Biochemist: The target is a DUF6036 domain-containing protein from Pseudomonadota.

Target sequence: MFYLDLFAALNRHQVGYVLIGGLAVALHGVERNTMDVDVCVVVTPDNLARLAAAARELKLQPMLPVSLSALEDIETLKRWHTERHLQAFALRSDQLAGVTLDILLFPPVNPQDMVQRAQRLDIAGVQVPLACIDDLIALKQSAGRPIDLADIEHLKRLQKP

Starting minibinder: QRPTKTFELKDEDGNVVMTFRVPRDATPEEILRILQQFADELGPEFAEYYYLVYRRIERERRR

In silico complex, binder last:
């Protein structure tokens, strides 16, 4: 299964990340269909190099017309963020059409704090750091799309005793 | 000061390519300006995404 291979590769390369987005919502128990994998990563030179190495192992390619090494160019990524408000960009596998790995680089919530608050799930022997419900709500409030507002309502119901 | 939201740039098949922040009340021109800046740096392969957004905006104006 591509998702387990993805998480296993991120773990082997010691990437600091946290699973977010629709898959994270589904893993908290909300009925939700999604094919994309969304992760938030810690933007440091070492972590971006580890992420790029994992992406090379998985044969992922950016959907932007740039080489995969663009993930390691932290000064360009920061410039795109400060000048053009970049948040995320996607990697795609040539082998699994329609599936993307979306990399959130510049979230409105501190990534290191999200990683520390993450719930650790074991999925078929693979450890997955799952964003906590409060962080998912904060990310979705910032995004503000209709699906995000629906997800927030479902997530809040899980927090009620 | 302006509240912001996430804009998703998508390919023809609906896959998200990248996201960036825009004002919640951003005009189509503000969105196209950001896309033009990316196209200027990344070249004609990126410009295909610009034209997808441009064509969608033009269709909406004709309604």
């Amino acid at each position: 299964m591509f998702y387990l291979d993805l998480f296993a590769a991120l773990n082997r390369h010691q990437v600091g990340y946290v699973l977010i987005g629709g898959l994270a919502v589904a893993l908290h128990g909300v009925e939700r269909n999604t094919m994309d994998v969304d992760v938030c990563v810690v933007v440091t030179p070492d972590n971006l190099a580890r992420l790029a190495a994992a992406a090379r192992e998985l044969k992922l390619q950016p959907m932007l017309p740039v080489s995969l090494s663009a993930l390691e160019d932290i000064e360009t990524l920061k410039r795109w963020h400060t000048e053009r408000h970049l948040q995320a960009f996607a990697l795609r596998s040539d082998q699994l059409a329609g599936v993307t790995l979306d990399i959130l680089l510049f979230p409105p919530v501190n990534p290191q704090d999200m990683v520390q608050r993450a719930q650790r799930l074991d999925i078929a022997g693979v450890q997955v750091p799952l964003a906590c419900i409060d962080d998912l709500i904060a990310l979705k409030q910032s995004a503000g799309r209709p699906i995000d507002l629906a997800d927030i309502e479902h997530l809040k119901r899980l927090q009620k005793p | 000061q302006r509240p912001t939201k996430t804009f998703e740039l998508k390919d023809e098949d609906g896959n998200v390519v990248m996201t960036f922040r825009v004002p919640r009340d951003a005009t189509p021109e503000e969105i196209l300006r950001i896309l033009q800046q990316f196209a200027d740096e990344l070249g004609p392969e990126f410009a295909e995404y610009y034209y997808l957004v441009y064509r969608r905006i033009e269709r909406e104006r004709r309604r």

Structural biologist: All structures and effects on binding here are a model's educated guesses, not measurements.

Biochemist: True or false: Arg21→Ile, in the binder's second strand, would boost affinity.

Structural biologist: False; predicted affinity goes down. Isoleucine keeps the backbone pairing with the target's His85 and the contact with Gln87, but loses the hydrogen bonds to Ser142. A short hydrocarbon probably cannot replace arginine's long polar reach.

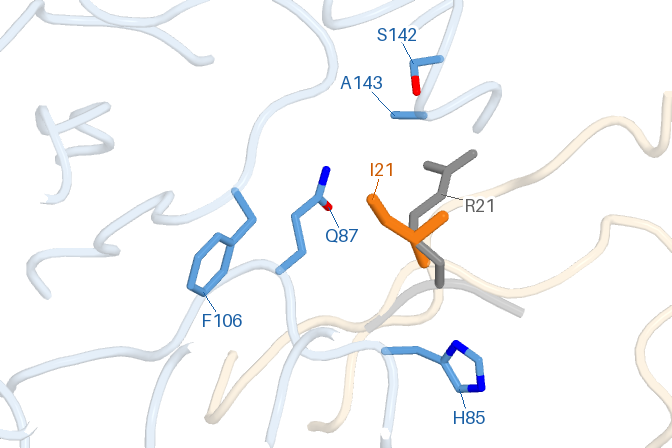
Arg21→Ile near the target's His85, Gln87 and Ser142, with the old side chain gray, the new one orange and target residues blue. Here and below, any dashes link polar atoms that lie close in one sampled model; the text goes by what most predictions agree on, which may be fewer bonds.

Biochemist: Would Met18→Asn, on the same strand, help or hurt?

Structural biologist: Hurt badly, the model says. Methionine nestles against the target's Leu64, Leu86 and Phe89. Asparagine loses Phe89, and the binder's neighboring Val17 lets go of Leu64 and Ala90. This greasy patch seems ill suited to a small amide.

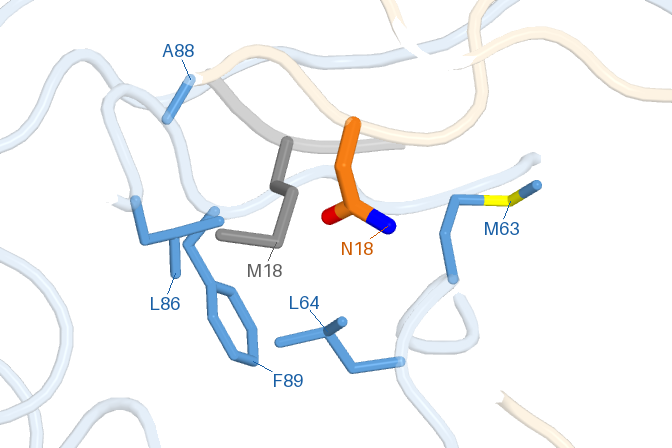
Met18→Asn beside the target's Leu64, Leu86 and Phe89.

Biochemist: How does Leu42→Ile, in the first helix, change affinity?

Structural biologist: It probably lowers it sharply. Both residues touch the target's Pro65, Val66 and Trp80, so the contacts explain little. Isoleucine branches closer to the backbone and may fit less comfortably, although the binder's Glu41 losing some contact with the target's Arg84 could also matter.

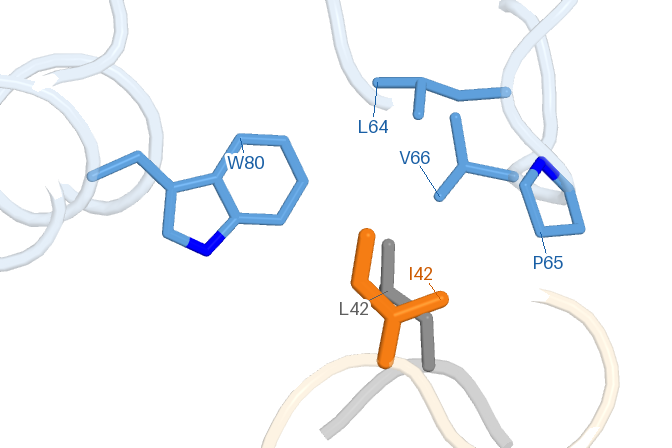
Leu42→Ile beside the target's Pro65, Val66 and Trp80.

Biochemist: True or false: Phe20→Ser, in the second strand, would strengthen binding.

Structural biologist: False; expected affinity plunges. Phenylalanine rests against the target's His85, and with serine the model cannot place the binder reliably. The ring may support both that contact and the binder's own fold.

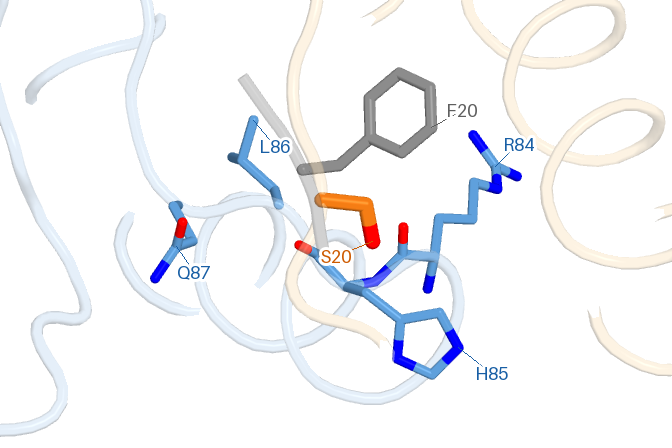
Phe20→Ser, overlaid on the template's pose, near the target's His85 and Leu86.

Biochemist: Would Asp11→Phe, in the loop between the strands, help or hurt?

Structural biologist: It is predicted to hurt a great deal. Aspartate only grazes the target's Met63, yet phenylalanine leaves the binding arrangement uncertain. So slight a contact doesn't explain that; perhaps aspartate stabilizes the binder's turn.

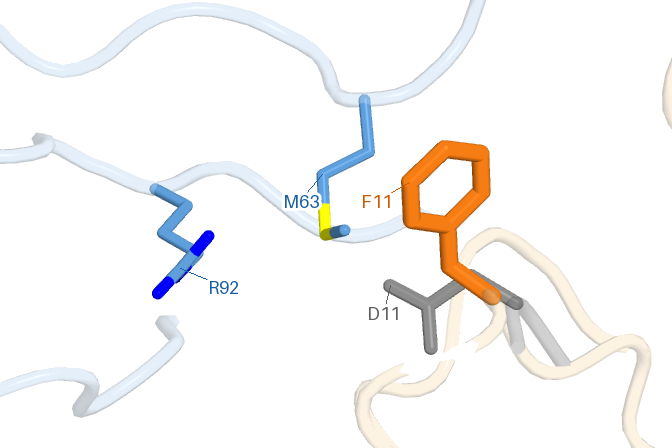
Asp11→Phe near the target's Met63 and Arg92.

Biochemist: What does Thr19→Ser, in the second strand, do to affinity?

Structural biologist: It probably raises it, and this design becomes the template. Serine lacks threonine's methyl group but keeps the backbone pairing with the target's Gln87 and Ala88. Since no favorable contact appears and some packing elsewhere slips, the reason for the gain is unclear.

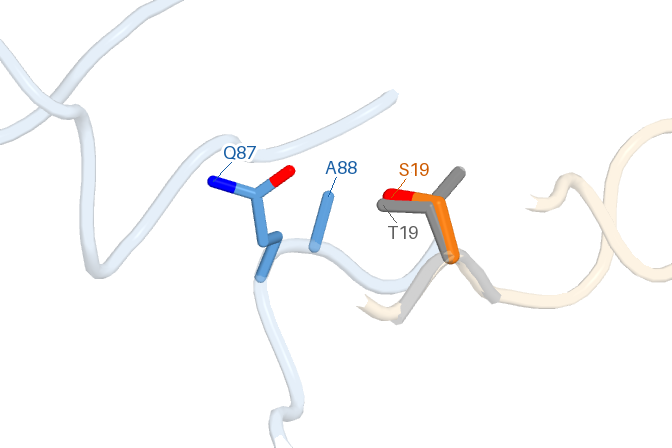
Thr19→Ser beside the target's Gln87 and Ala88.

Biochemist: True or false: Glu41→Gln, in the first helix, would boost affinity.

Structural biologist: False; computed affinity falls steeply. Glutamate forms salt bridges with the target's Arg79 and Arg84 and a hydrogen bond to Trp80. With glutamine, similar in size but neutral, no dependable complex emerges, suggesting that the negative charge matters.

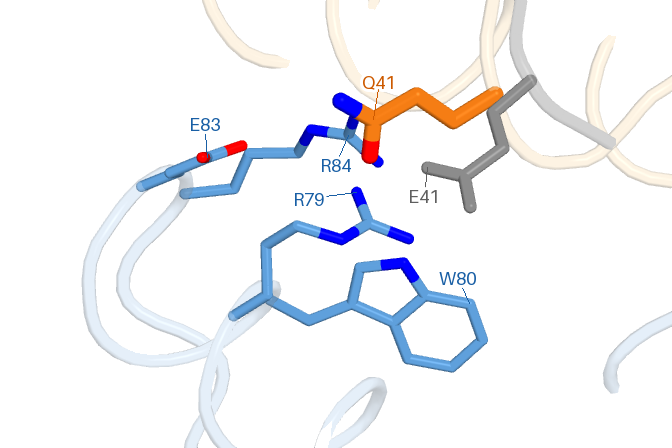
Glu41→Gln, overlaid on the template's pose, near the target's Arg79, Trp80 and Arg84.

Biochemist: Would Phe38→Trp, on that helix, help or hurt?

Structural biologist: Help, by the prediction, so Trp38 joins Ser19 in the template. Tryptophan keeps phenylalanine's contacts with the target's Trp80 and Arg84, reaches Leu86 and hydrogen-bonds to the Arg84 backbone. Its larger ring and NH group apparently outweigh the packing that the binder's Glu41 and Leu42 lose against Trp80.

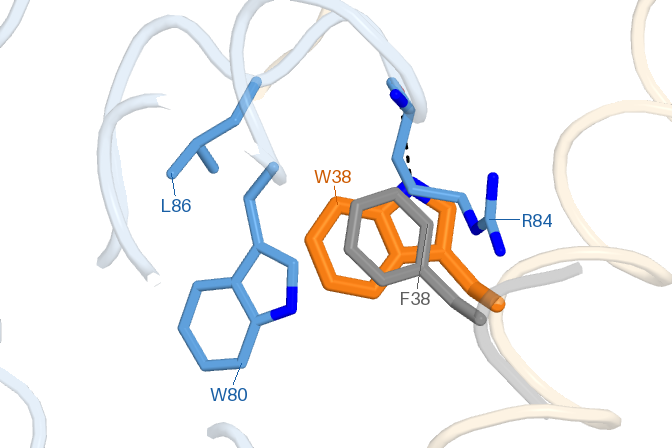
Phe38→Trp among the target's Trp80, Arg84 and Leu86.

Biochemist: How does Lys5→Arg, in the first strand, change affinity?

Structural biologist: It probably leaves it unchanged, so lysine stays. Both side chains are positive and merely brush the target's Ser142 and Ala143.

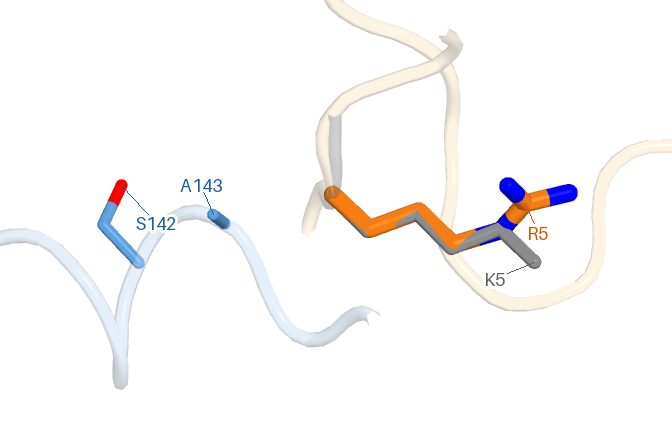
Lys5→Arg near the target's Ser142 and Ala143.

Biochemist: True or false: Arg21→Thr would tighten binding.

Structural biologist: False; predicted affinity drops a long way. Threonine retains the backbone pairing with the target's His85 but loses Gln87 and Ser142. The binder shifts, giving up hydrogen bonds to the target's Gln141 and Met63 too. As with isoleucine, a short branched side chain seems unable to span the gap to Ser142.

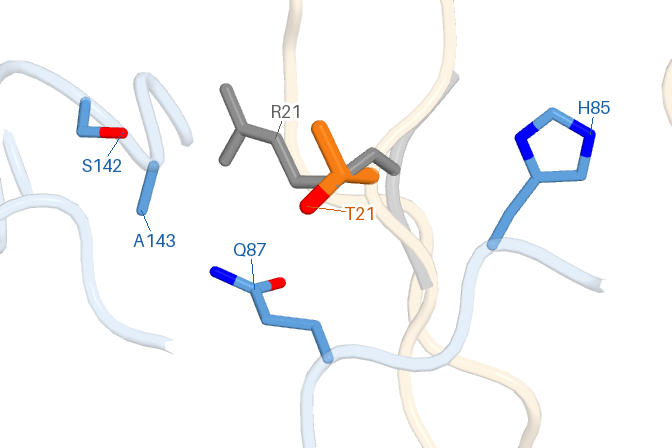
Arg21→Thr near the target's His85, Gln87 and Ser142.

Biochemist: Would Arg63→Gln, at the binder's C-terminus, help or hurt?

Structural biologist: Neither, really, in the model. Arginine has no lasting contact with the target, nor does glutamine, and the template stands.

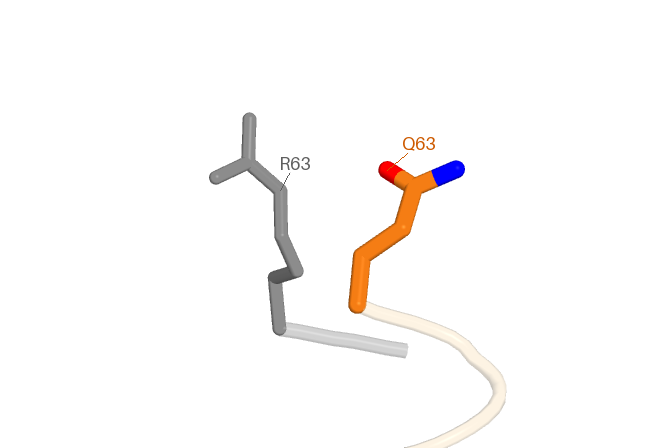
Arg63→Gln, with no target residue close enough to draw.

Biochemist: How does Phe20→Tyr affect affinity?

Structural biologist: It likely lowers it greatly. The ring still meets the target's His85, but the binder moves and its Met18 loses the target's Phe89. Taken with the serine result, this suggests a snug site that needs the ring and cannot accommodate an added hydroxyl.

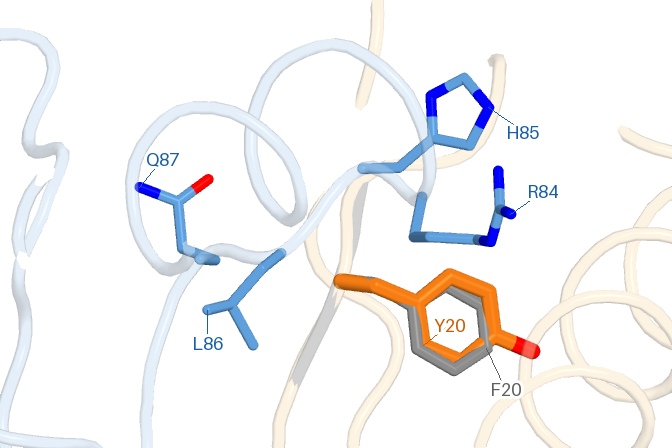
Phe20→Tyr beside the target's His85 and Leu86.

Biochemist: True or false: Thr6→Phe, in the first strand, would boost affinity.

Structural biologist: False; predicted affinity stays level, so threonine remains. Phenylalanine keeps the contact and backbone hydrogen bond with the target's Ala143 and adds Gln87, Leu104 and Arg145. Touching more of the target does not necessarily improve a design.

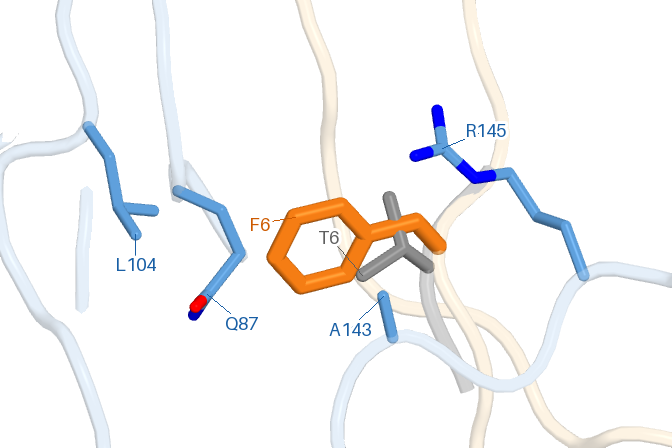
Thr6→Phe among the target's Gln87, Leu104, Ala143 and Arg145.

Biochemist: Would Asn15→Leu, in the loop before the second strand, help or hurt?

Structural biologist: Neither is expected, and the swap is dropped. Asparagine skims the target's Met63, Arg92 and Thr100, while leucine settles against Met63, Gly98 and Thr100. These contacts may be too peripheral to count for much.

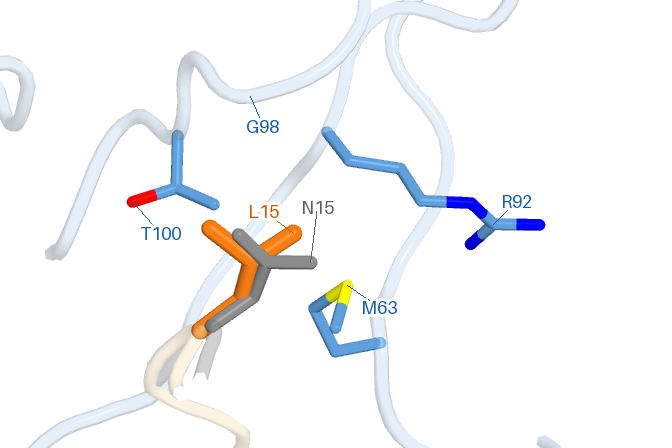
Asn15→Leu near the target's Met63, Arg92, Gly98 and Thr100.

Biochemist: How does Trp38→Met change affinity?

Structural biologist: It probably cuts it drastically. Tryptophan lies against the target's Trp80, Arg84 and Leu86, whereas methionine leaves the model unsure where the binder sits. With tryptophan ahead of phenylalanine and methionine far behind, the site appears to want a broad aromatic face.

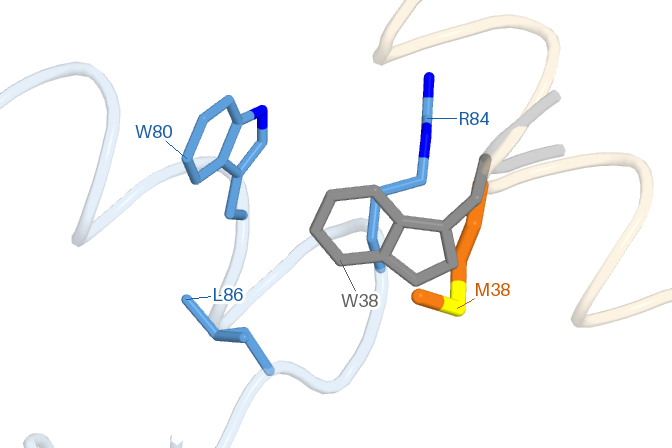
Trp38→Met, overlaid on the template's pose, near the target's Trp80, Arg84 and Leu86.

Biochemist: True or false: Thr6→Asp would improve binding.

Structural biologist: False; modelled affinity holds steady, and the template is kept. Aspartate, like threonine and phenylalanine, touches the target's Ala143 and pairs with its backbone. That main-chain bond may be why such different side chains serve equally.

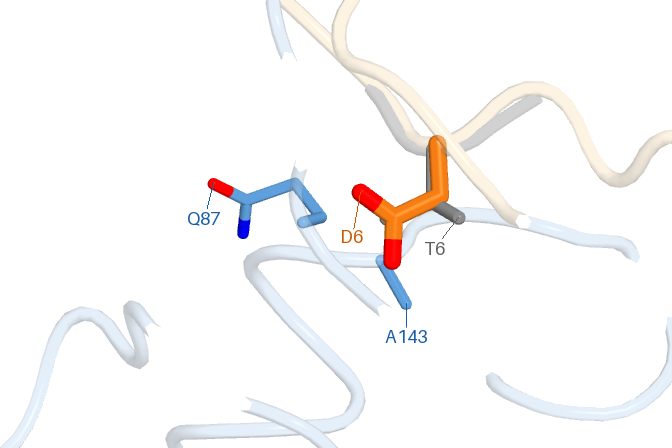
Thr6→Asp near the target's Gln87 and Ala143.

Biochemist: Would Gln37→Gly, in the first helix, help or hurt?

Structural biologist: Neither, according to the prediction, so glutamine stays. Its side chain leans on the target's Arg84, while glycine offers that residue a backbone hydrogen bond instead. One interaction may compensate for the other.

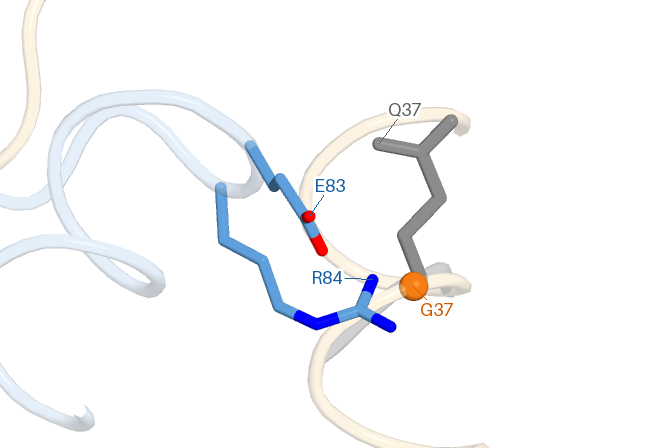
Gln37→Gly near the target's Glu83 and Arg84.

Biochemist: How does Val16→Ala, just before the second strand, change affinity?

Structural biologist: It probably makes no difference, and valine is retained. Both only graze the target's Asp36, Met63, Ala90 and Thr100, and alanine's loss of a faint contact with Asp102 seems to cost nothing.

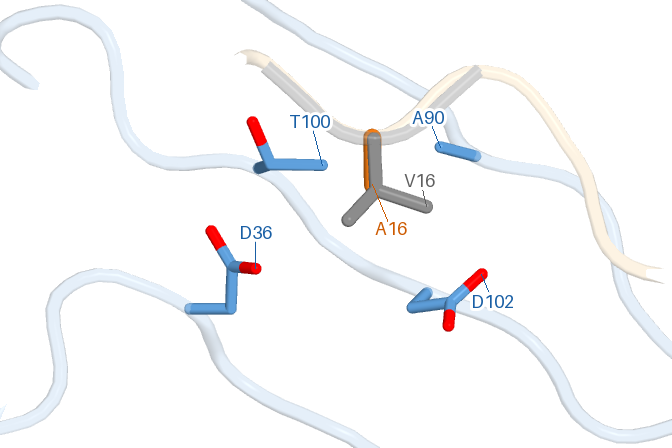
Val16→Ala near the target's Asp36, Ala90, Thr100 and Asp102.

Biochemist: Which design comes out best overall?

Structural biologist: The template carrying Thr19→Ser and Phe38→Trp. It is predicted to bind better than the starting design, with a confidently modelled interface.

Its sequence is: QRPTKTFELKDEDGNVVMSFRVPRDATPEEILRILQQWADELGPEFAEYYYLVYRRIERERRR

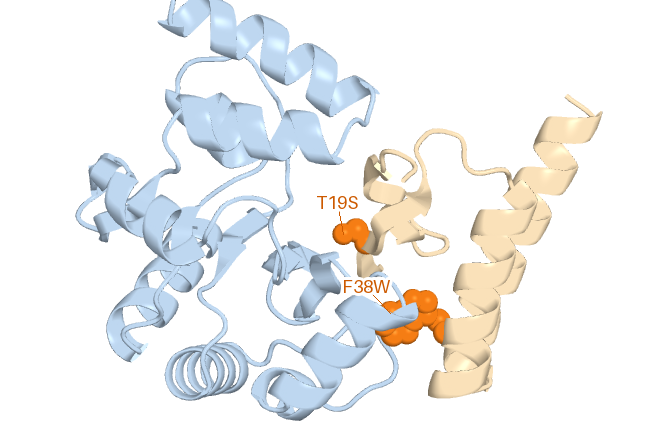
The final complex, with the target pale blue, the binder pale orange and the side chains that differ from the start as orange spheres.

Biochemist: So what does this target want from a binder?

Structural biologist: The predictions favor a strand that pairs with the target's backbone from His85 to Ala90. Along it, the binder does best with hydrophobic Met18 against Leu64 and Phe89, small Ser19, plain aromatic Phe20 against His85, and long, polar Arg21 reaching Ser142.

From the binder's first helix, they favor a large aromatic, Trp38, against the target's Trp80, Arg84 and Leu86; a negative charge, Glu41, for Arg79 and Arg84; and Leu42 against Pro65 and Val66.

Binder positions 5, 6, 15, 16, 37 and 63 tolerate the swaps tried without any predicted gain. The models argue against shortening Arg21, making Met18 polar, neutralizing Glu41, removing the ring at 20 or 38, or replacing the loop's Asp11 with a bulky hydrophobe. Even conservative swaps, such as tyrosine at 20 or isoleucine at 42, are expected to be costly.